Interviewer: The target is a DUF3240 domain-containing protein from an unclassified Methylophaga, possibly just one domain of it: MNKCLLTIIAVPKIEDVLVDWLLNRPDITGFTSLSASGHGTGHEMSVSEQVTGRRKQIALWIELEQNLAEAVITGLEEDFQNTGIHYWLMPLLKSGSI

The starting design is an 89-residue minibinder: SVTIEVRLPREYRGYPARVTYQSRELPDGRFSYLVIVHVDAPDGVRPLRFQLEEVPSPDGFEAVVRKVVDSDGDEIPLDELDGEVTVRR

The predicted pose of the binder on its target:
């Protein structure tokens, strides 16, 4: 079984329902959320974001087994379509707790 | 077991819909629910997301909707909601 880091980038307005959705899954034991600023030429931006050139975002970092990460991704595509979520999955060389 | 009844907002009626849900027991023994209604509209599937939490009632507990998030991730104010979800266990 290979541990991975699933990163989910989302707009702040869906954070509450997205976090709730994750915590209600039996395959999720925990994760970290971060405030983030996106930069680039992207999608819809608020008036404030257009002025600053920065897109407010949240990032979720979820450590889990790859097969579970794939199941989470499938669920995101079903339950959070059209919300502008972006994600990627990275293998972890090593992880642990002290 | 859980029984879920859904009355969709008017603009979603007449399309096929699939319901999924998750439940979580809170520390005080009440349940919260996330009910997602996947409306299969002509332009694609439109999920409506209902967050519910049980509150005390004369017959034990009653699940009440506390937040609704539309397919674009926007909150629908509860006083503007033309629809209903009930959950019984």
């Amino acid at each position: 079984m290979n541990k991975c880091l699933l990163t989910i980038i989302a707009v702040p307005k869906i954070e509450d329902v997205l976090v709730d959705w994750l915590l209600n899954r039996p395959d999720i034991t925990g994760f970290t959320s971060l405030s983030a600023s996106g930069h680039g030429t992207g999608h819809e931006m608020s008036v404030s974001e257009q002025v600053t050139g920065r897109r407010k975002q949240i990032a979720l970092w979820i450590e889990l087994e790859q097969n579970l990460a794939e199941a989470v991704i499938t669920g995101l595509e079903e339950d959070f379509q059209n919300t502008g979520i972006h994600y990627w999955l990275m293998p972890l060389l090593k992880s642990g707790s002290i | 077991s859980v029984t879920i009844e859904v009355r969709l907002p008017r603009e979603y009626r007449g399309y096929p819909a699939r319901v999924t849900y998750q439940s979580r027991e809170l520390p005080d023994g009440r349940f919260s629910y996330l009910v997602i209604v996947h409306v299969d509209a002509p332009d694609g599937v439109r999920p409506l997301r209902f967050q519910l939490e049980e509150v005390p009632s004369p017959d034990g507990f009653e699940a009440v909707v506390r937040k609704v998030v539309d397919s674009d991730g926007d909150e629908i104010p509860l006083d503007e909601l033309d629809g209903e979800v009930t959950v019984r266990r």

What does the site look like?

Designer: One helical stretch of the target presents hydrophobic Ile14, Val17, Trp21 and Leu23 among Lys13, Asp16, Asp20 and Asn24, followed by Arg25 in a loop. Another supplies acidic Glu77, Glu78 and Asp79, leading into a loop from Phe80 to Thr83. Every structure and binding effect we discuss is computed, not measured. The starting design has no reliably predicted position on the target.

Interviewer: We compare each mutant with the parent sequence, meaning the best design so far. Does P47Y weaken binding?

Designer: No, predicted binding looks unaffected, so the parent sequence stays. On binder strand 4, Tyr47 hydrogen-bonds to the target's Glu78 backbone and rests against Asp79 and Gln81, but that brings no clear gain.

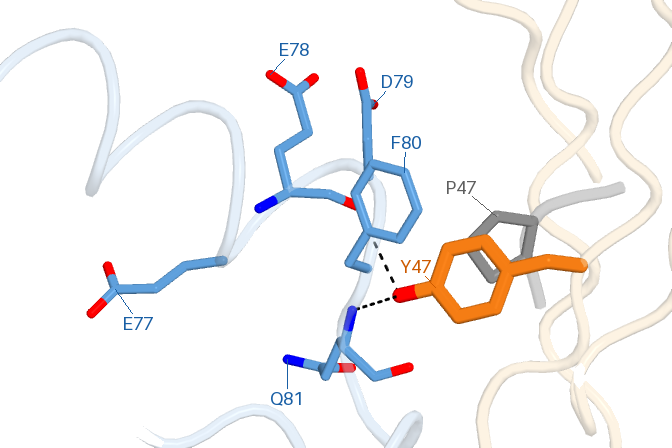
P47Y near target residues Glu77 to Gln81, with the old side chain gray, the new one orange and the target's residues blue. Each close-up shows one of several predicted models, with close polar atoms joined by dashes; some don't hold up in repeat predictions, and the text doesn't count them.

Interviewer: Does V45S/Q51R/G73Q improve on the parent sequence?

Designer: No, predicted binding declines. Two swaps sit on strand 4 and G73Q in a loop. Neither design docks convincingly, and I can't separate their effects.

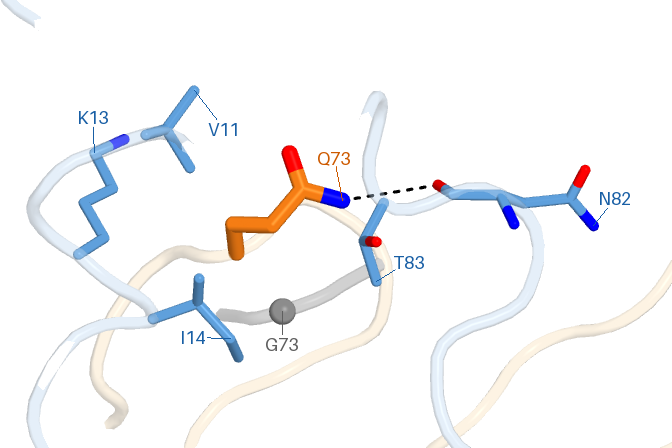
G73Q near target Lys13, Ile14, Asn82 and Thr83.

Interviewer: Would P47R hurt how the binder sticks?

Designer: Yes, it's predicted to hurt. Arginine might seem suited to an acidic site, but unlike tyrosine here, it yields no dependable binding arrangement.

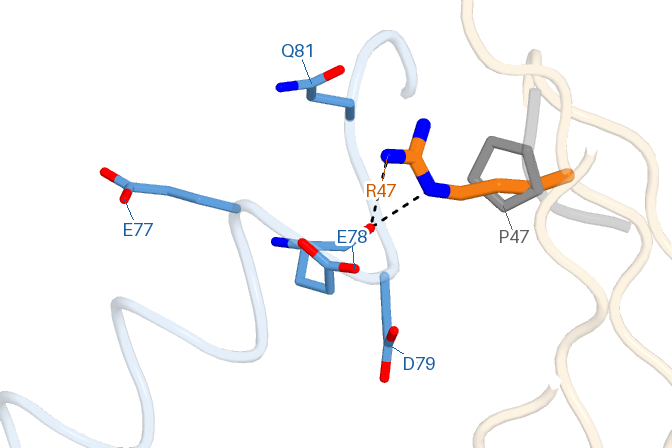
P47R near target Glu77, Glu78, Asp79 and Gln81.

Interviewer: Will I36L let the binder engage more strongly?

Designer: No, less strongly in the prediction. The swap moves a side-chain branch on strand 3, but with the docking still uncertain, no contact explains the loss.

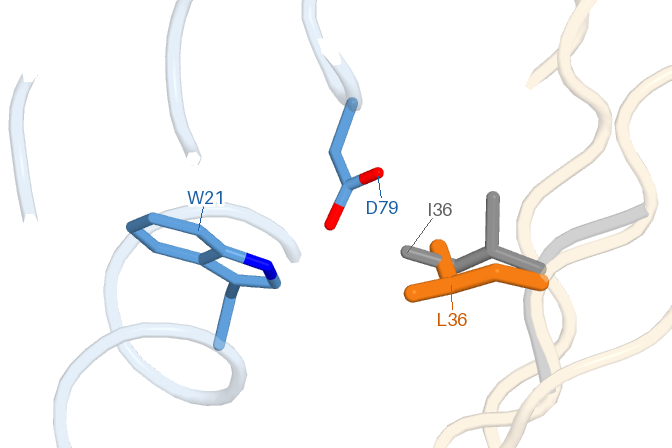
I36L near target Trp21 and Asp79.

Interviewer: Does Q22I make it bind better?

Designer: No, it's expected to bind worse. Isoleucine removes an amide capable of hydrogen bonding from strand 2, though the complex is too uncertain to blame that.

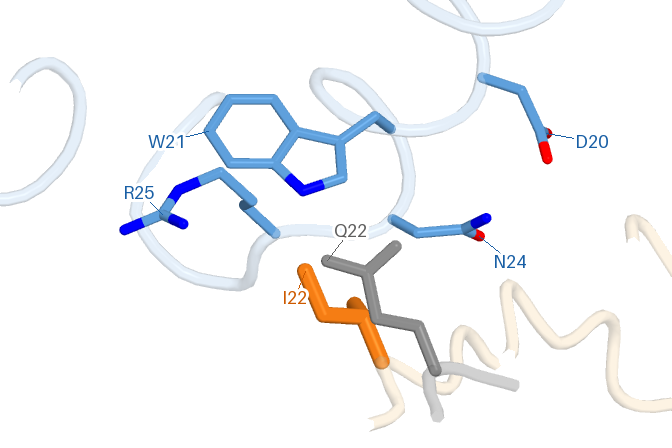
Q22I near target Asp20, Trp21, Asn24 and Arg25.

Interviewer: Does the R24T mutant hold on more tightly?

Designer: Seemingly not; its modelled grip loosens. Strand 2 loses a long, positive side chain, and there are still no trustworthy contacts to compare.

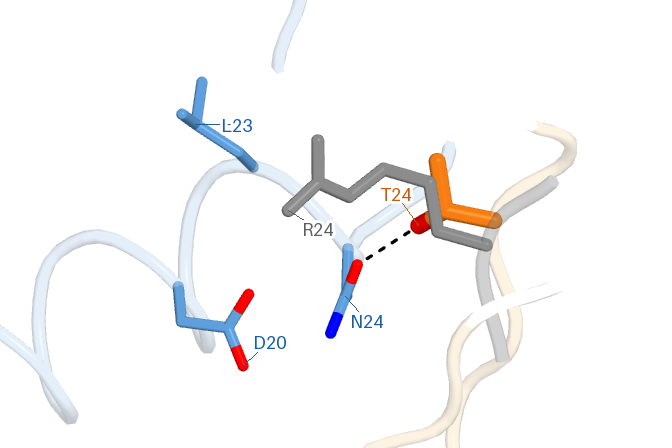
R24T near target Asp20, Leu23 and Asn24.

Interviewer: Does I36F weaken binding?

Designer: Yes, it's predicted to. An aromatic ring on strand 3 leaves the docking unresolved, as leucine does, so the cause is unclear. We still have the starting sequence.

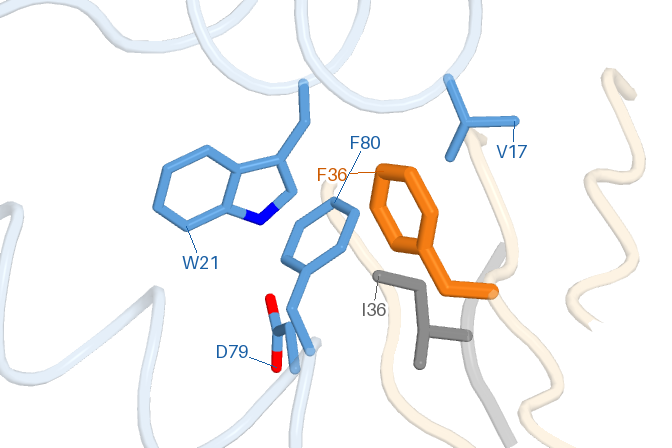
I36F near target Val17, Trp21, Asp79 and Phe80.

Interviewer: Compared with the parent sequence, does V69T improve binding?

Designer: Yes, predicted binding improves greatly, and this mutant becomes the parent sequence. The binder now takes a definite position, with Thr69 on strand 5 against the target's Val17. Threonine keeps valine's shape while trading a methyl for a hydroxyl, which may suit the edge of a hydrophobic patch. That contact alone doesn't explain so large a gain.

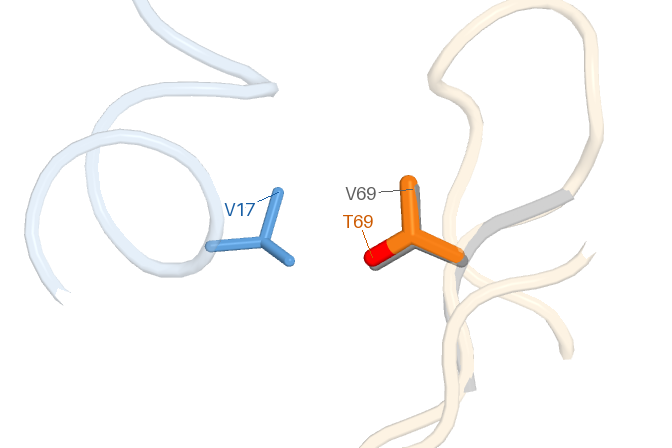
V69T beside target Val17.

Interviewer: Would Y15R/S32R/P47Y hurt?

Designer: No, it should help a great deal, by the prediction, and all three swaps carry forward. Where binder Pro47 only rests on target Gln81, Tyr47 lies along Asp79, Phe80 and Gln81 and hydrogen-bonds to the backbone of Glu78 and Gln81. Arg32 on strand 3 just grazes target Asp20, and loop position 15 has no lasting contact before or after.

Elsewhere, binder Thr20 gains a hydrogen bond to target Asp79, and binder Gln22 meets Trp21 and bonds to its backbone, while binder Arg66 loses its salt bridge to Asp16. Tyrosine is a plausible contributor, but the swaps come together, and P47Y alone makes little difference to the starting design.

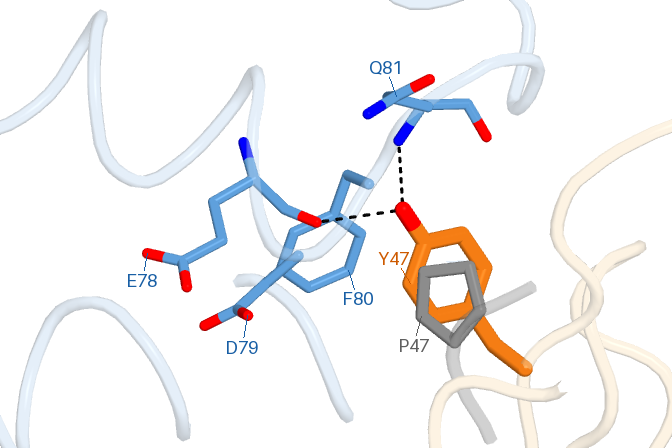
P47Y beside target Glu78, Asp79, Phe80 and Gln81.

Interviewer: Will R24N let it engage more strongly?

Designer: No, far less strongly, as modelled. Binder Arg24 forms a salt bridge with target Asp20 and a hydrogen bond with target Asn24. The shorter, neutral asparagine keeps only the packing against that Asn24, and binder Gln22 also loses its bond there. Binder Arg32 picks up Asp20, apparently without compensating.

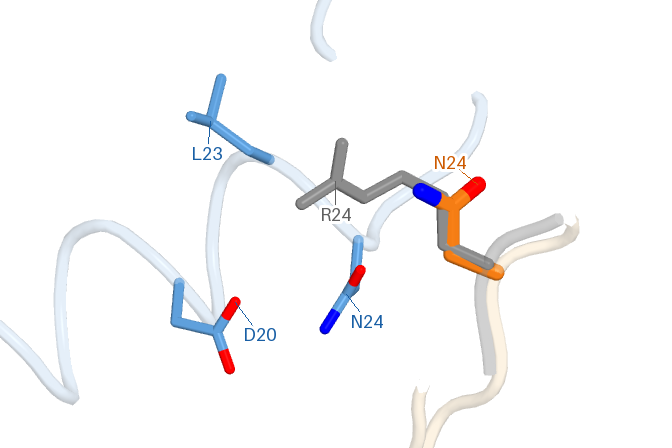
R24N near target Asp20, Leu23 and Asn24.

Interviewer: Does D74A make it bind better?

Designer: No, predicted binding drops. Asp74, in a binder loop, lies against target Lys13 and pairs with its positive charge. Alanine hardly reaches the lysine, so the lost salt bridge is the likely cost.

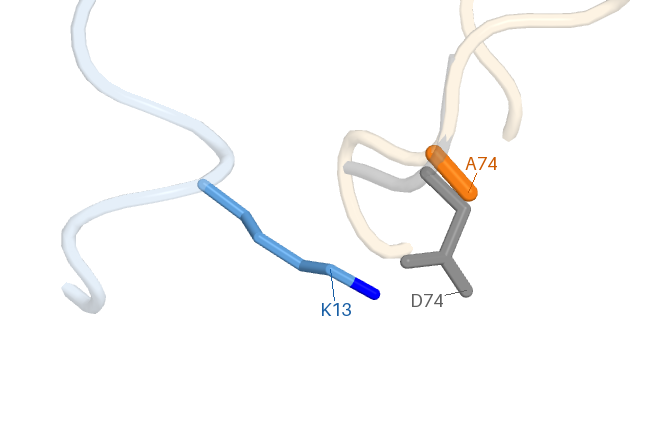
D74A beside target Lys13.

Interviewer: Does H38K/R49V/Q51H hold on more tightly?

Designer: Seemingly not; its predicted grip loosens sharply. In the parent sequence, His38 on strand 3 sits against target Glu78 and hydrogen-bonds to Asp79. On strand 4, Arg49 covers Val17 and Phe80 and bonds to the Asp79 backbone, while Gln51 bonds to Asp16 and Asp20. The mutant no longer docks reliably, and I can't pin that on any one swap.

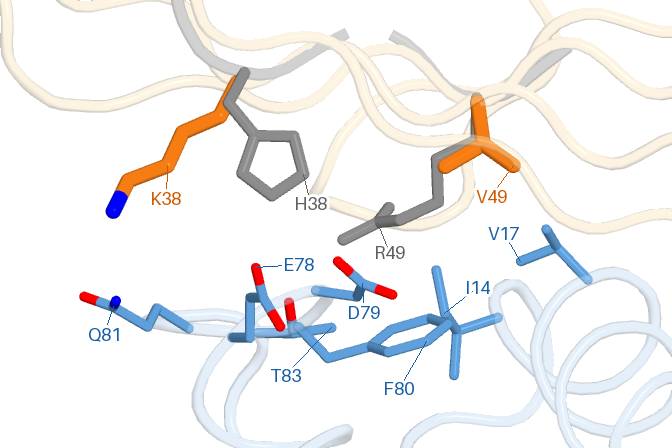
R49V and H38K, with the mutant laid onto the parent sequence's pose, near target Ile14, Val17, Glu78, Asp79 and Phe80.

Interviewer: Does R49Y weaken binding?

Designer: No, it's predicted to strengthen it, giving us a new parent sequence. Binder Tyr49 keeps arginine's contacts with target Val17 and Phe80 and the hydrogen bond to the Asp79 backbone, and also reaches Ile14. A ring probably suits this hydrophobic patch better than a charged side chain. Binder Val45 gains a backbone hydrogen bond to Asn82, although binder Thr20 loses its bond to Asp79 and some packing on Val17 and Lys13 goes.

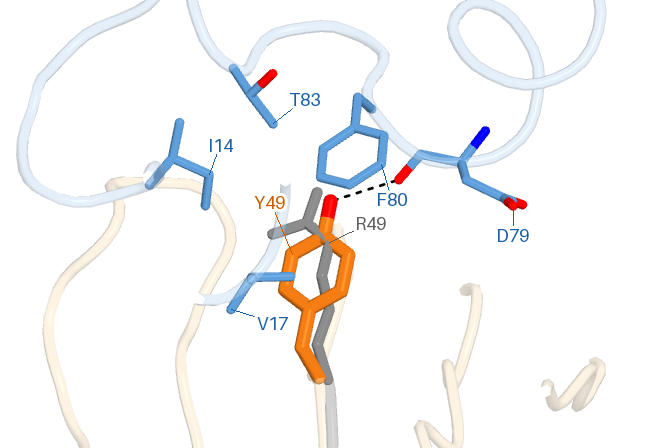
R49Y among target Ile14, Val17, Asp79 and Phe80.

Interviewer: Does H38Y/Y47H/T69F improve on that parent sequence?

Designer: No, computed binding declines steeply. Binder Tyr38 still bonds to target Asp79 but leaves Glu78. His47 lacks tyrosine's backbone hydrogen bonds and its packing on Glu78 and Phe80, while bulky Phe69 touches Asp16 as well as Val17. The losses at 47 look costly, but any of the swaps could contribute.

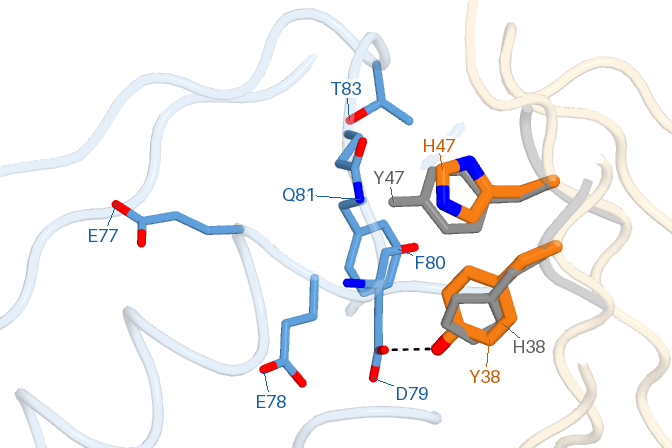
Y47H and H38Y near target Glu77 to Gln81 and Thr83.

Interviewer: Would L34H/Q51V/G73A hurt?

Designer: Yes, it's predicted to hurt badly. On strand 3, Leu34 nestles against target Val17 and Trp21; the more polar histidine keeps Trp21 but trades Val17 for Asp20 and Asn24. Val51 cannot make glutamine's hydrogen bond to Asp20, and Ala73 sits closer to Lys13 and Ile14 than glycine does. Binder Arg24 also loses its salt bridge to Asp20, though binder Lys67 gains one. The blame can't be divided among the swaps.

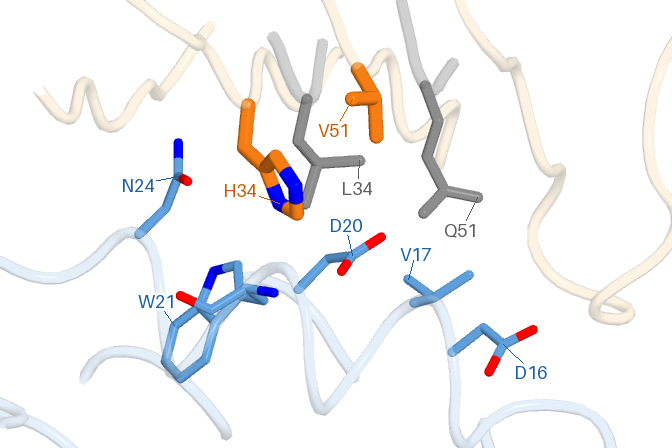
L34H and Q51V near target Asp16, Val17, Asp20, Trp21 and Asn24.

Interviewer: Will S23T let it engage more strongly?

Designer: No, about as strongly in the prediction, so serine stays. Either residue at this strand 2 position only brushes target Asn24, and the extra methyl probably has little to work with.

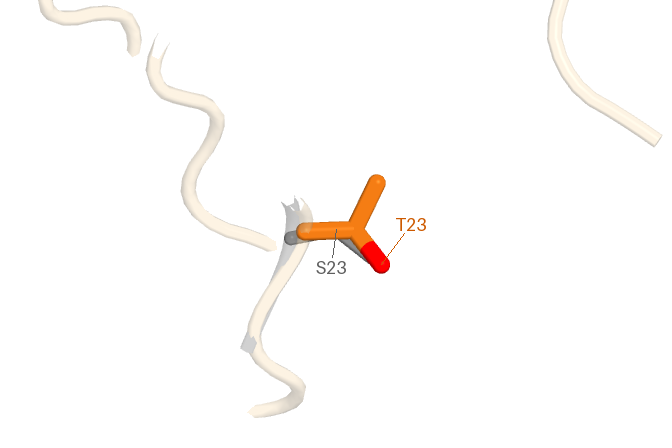
S23T, with no target residue close enough to be drawn.

Interviewer: Does Y49F make it bind better?

Designer: No, it's expected to bind worse. Phenylalanine still covers target Ile14, Val17 and Phe80, but without the hydroxyl, the hydrogen bond to the Asp79 backbone disappears. New bonds from binder Thr20 and His38 don't appear to make up for it. That suggests position 49 benefits from both the ring and its polar tip.

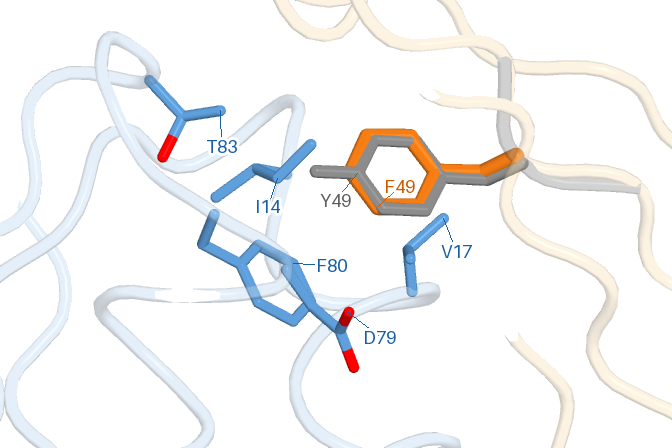
Y49F among target Ile14, Val17, Asp79 and Phe80.

Interviewer: Does the R24Q mutant hold on more tightly?

Designer: Seemingly not; its computed grip loosens. Glutamine merely skims target Leu23 and Asn24, giving up arginine's hydrogen bond and its salt bridge to Asp20. Binder Arg32 again takes over Asp20 without rescuing the result. Threonine, asparagine and glutamine all fall short here, which points to a need for reach and positive charge.

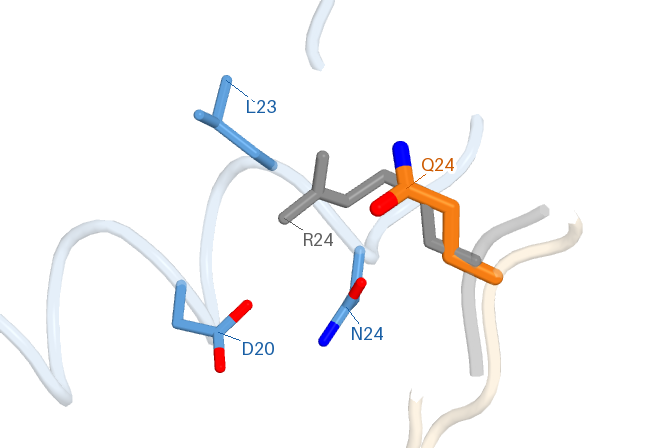
R24Q near target Asp20, Leu23 and Asn24.

Interviewer: Does L34F weaken binding?

Designer: Yes, greatly, in the prediction. Phenylalanine keeps leucine's contacts with target Val17 and Trp21 and adds Asp20, but binder Gln22 loses its hold on Trp21 and its hydrogen bond to Asn24. The larger ring may crowd its neighbor away from the target.

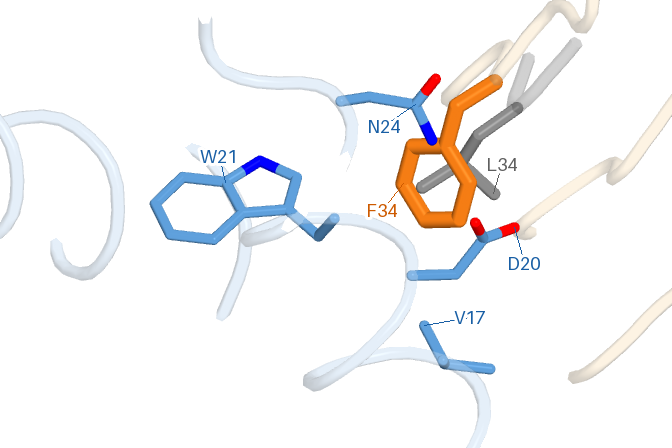
L34F near target Val17, Asp20, Trp21 and Asn24.

Interviewer: Which design comes out best overall?

Designer: The one carrying Y15R/S32R/P47Y/R49Y/V69T: SVTIEVRLPREYRGRPARVTYQSRELPDGRFRYLVIVHVDAPDGVRYLYFQLEEVPSPDGFEAVVRKVTDSDGDEIPLDELDGEVTVRR

It is predicted to bind far better than the start, with a confidently modelled interface.

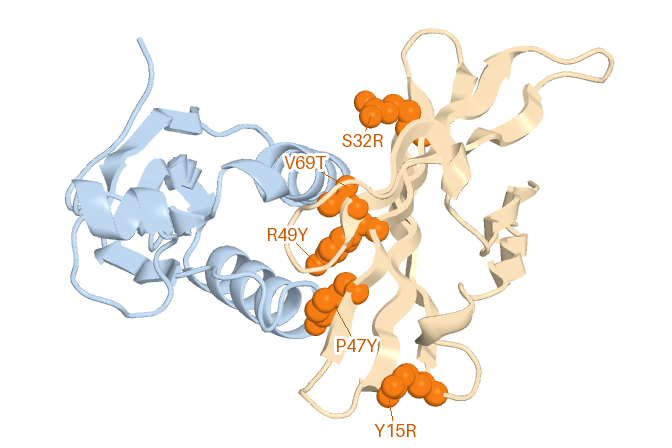
The whole final complex, with the target pale blue, the binder pale orange and the side chains that differ from the start as orange spheres.

Interviewer: So what does this target want from a binder?

Designer: The predictions favor a sheet that covers its hydrophobic patch and meets the surrounding polar groups. Binder Tyr49 covers target Ile14, Val17 and Phe80 while bonding to the Asp79 backbone. Leu34 fits against Val17 and Trp21, and small, polar Thr69 borders Val17. Tyr47 follows the target from Glu78 to Gln81, supported by Ile36 and His38 at Asp79, though its own share of the gain is uncertain.

Around that center, they favor complementary charges, especially binder Arg24 for target Asp20 and binder Asp74 for Lys13. Binder Arg18 and Lys67 also pair with Glu78 and Asp16, while the binder's Gln22 and Gln51 offer amides to Trp21, Asn24 and Asp20.

They argue against short, neutral residues at binder position 24, removing the acid at 74, dropping the hydroxyl at 49, or putting a bulky ring at 34. Touching more of the target is no gain in itself if it costs the neighboring hydrogen bonds.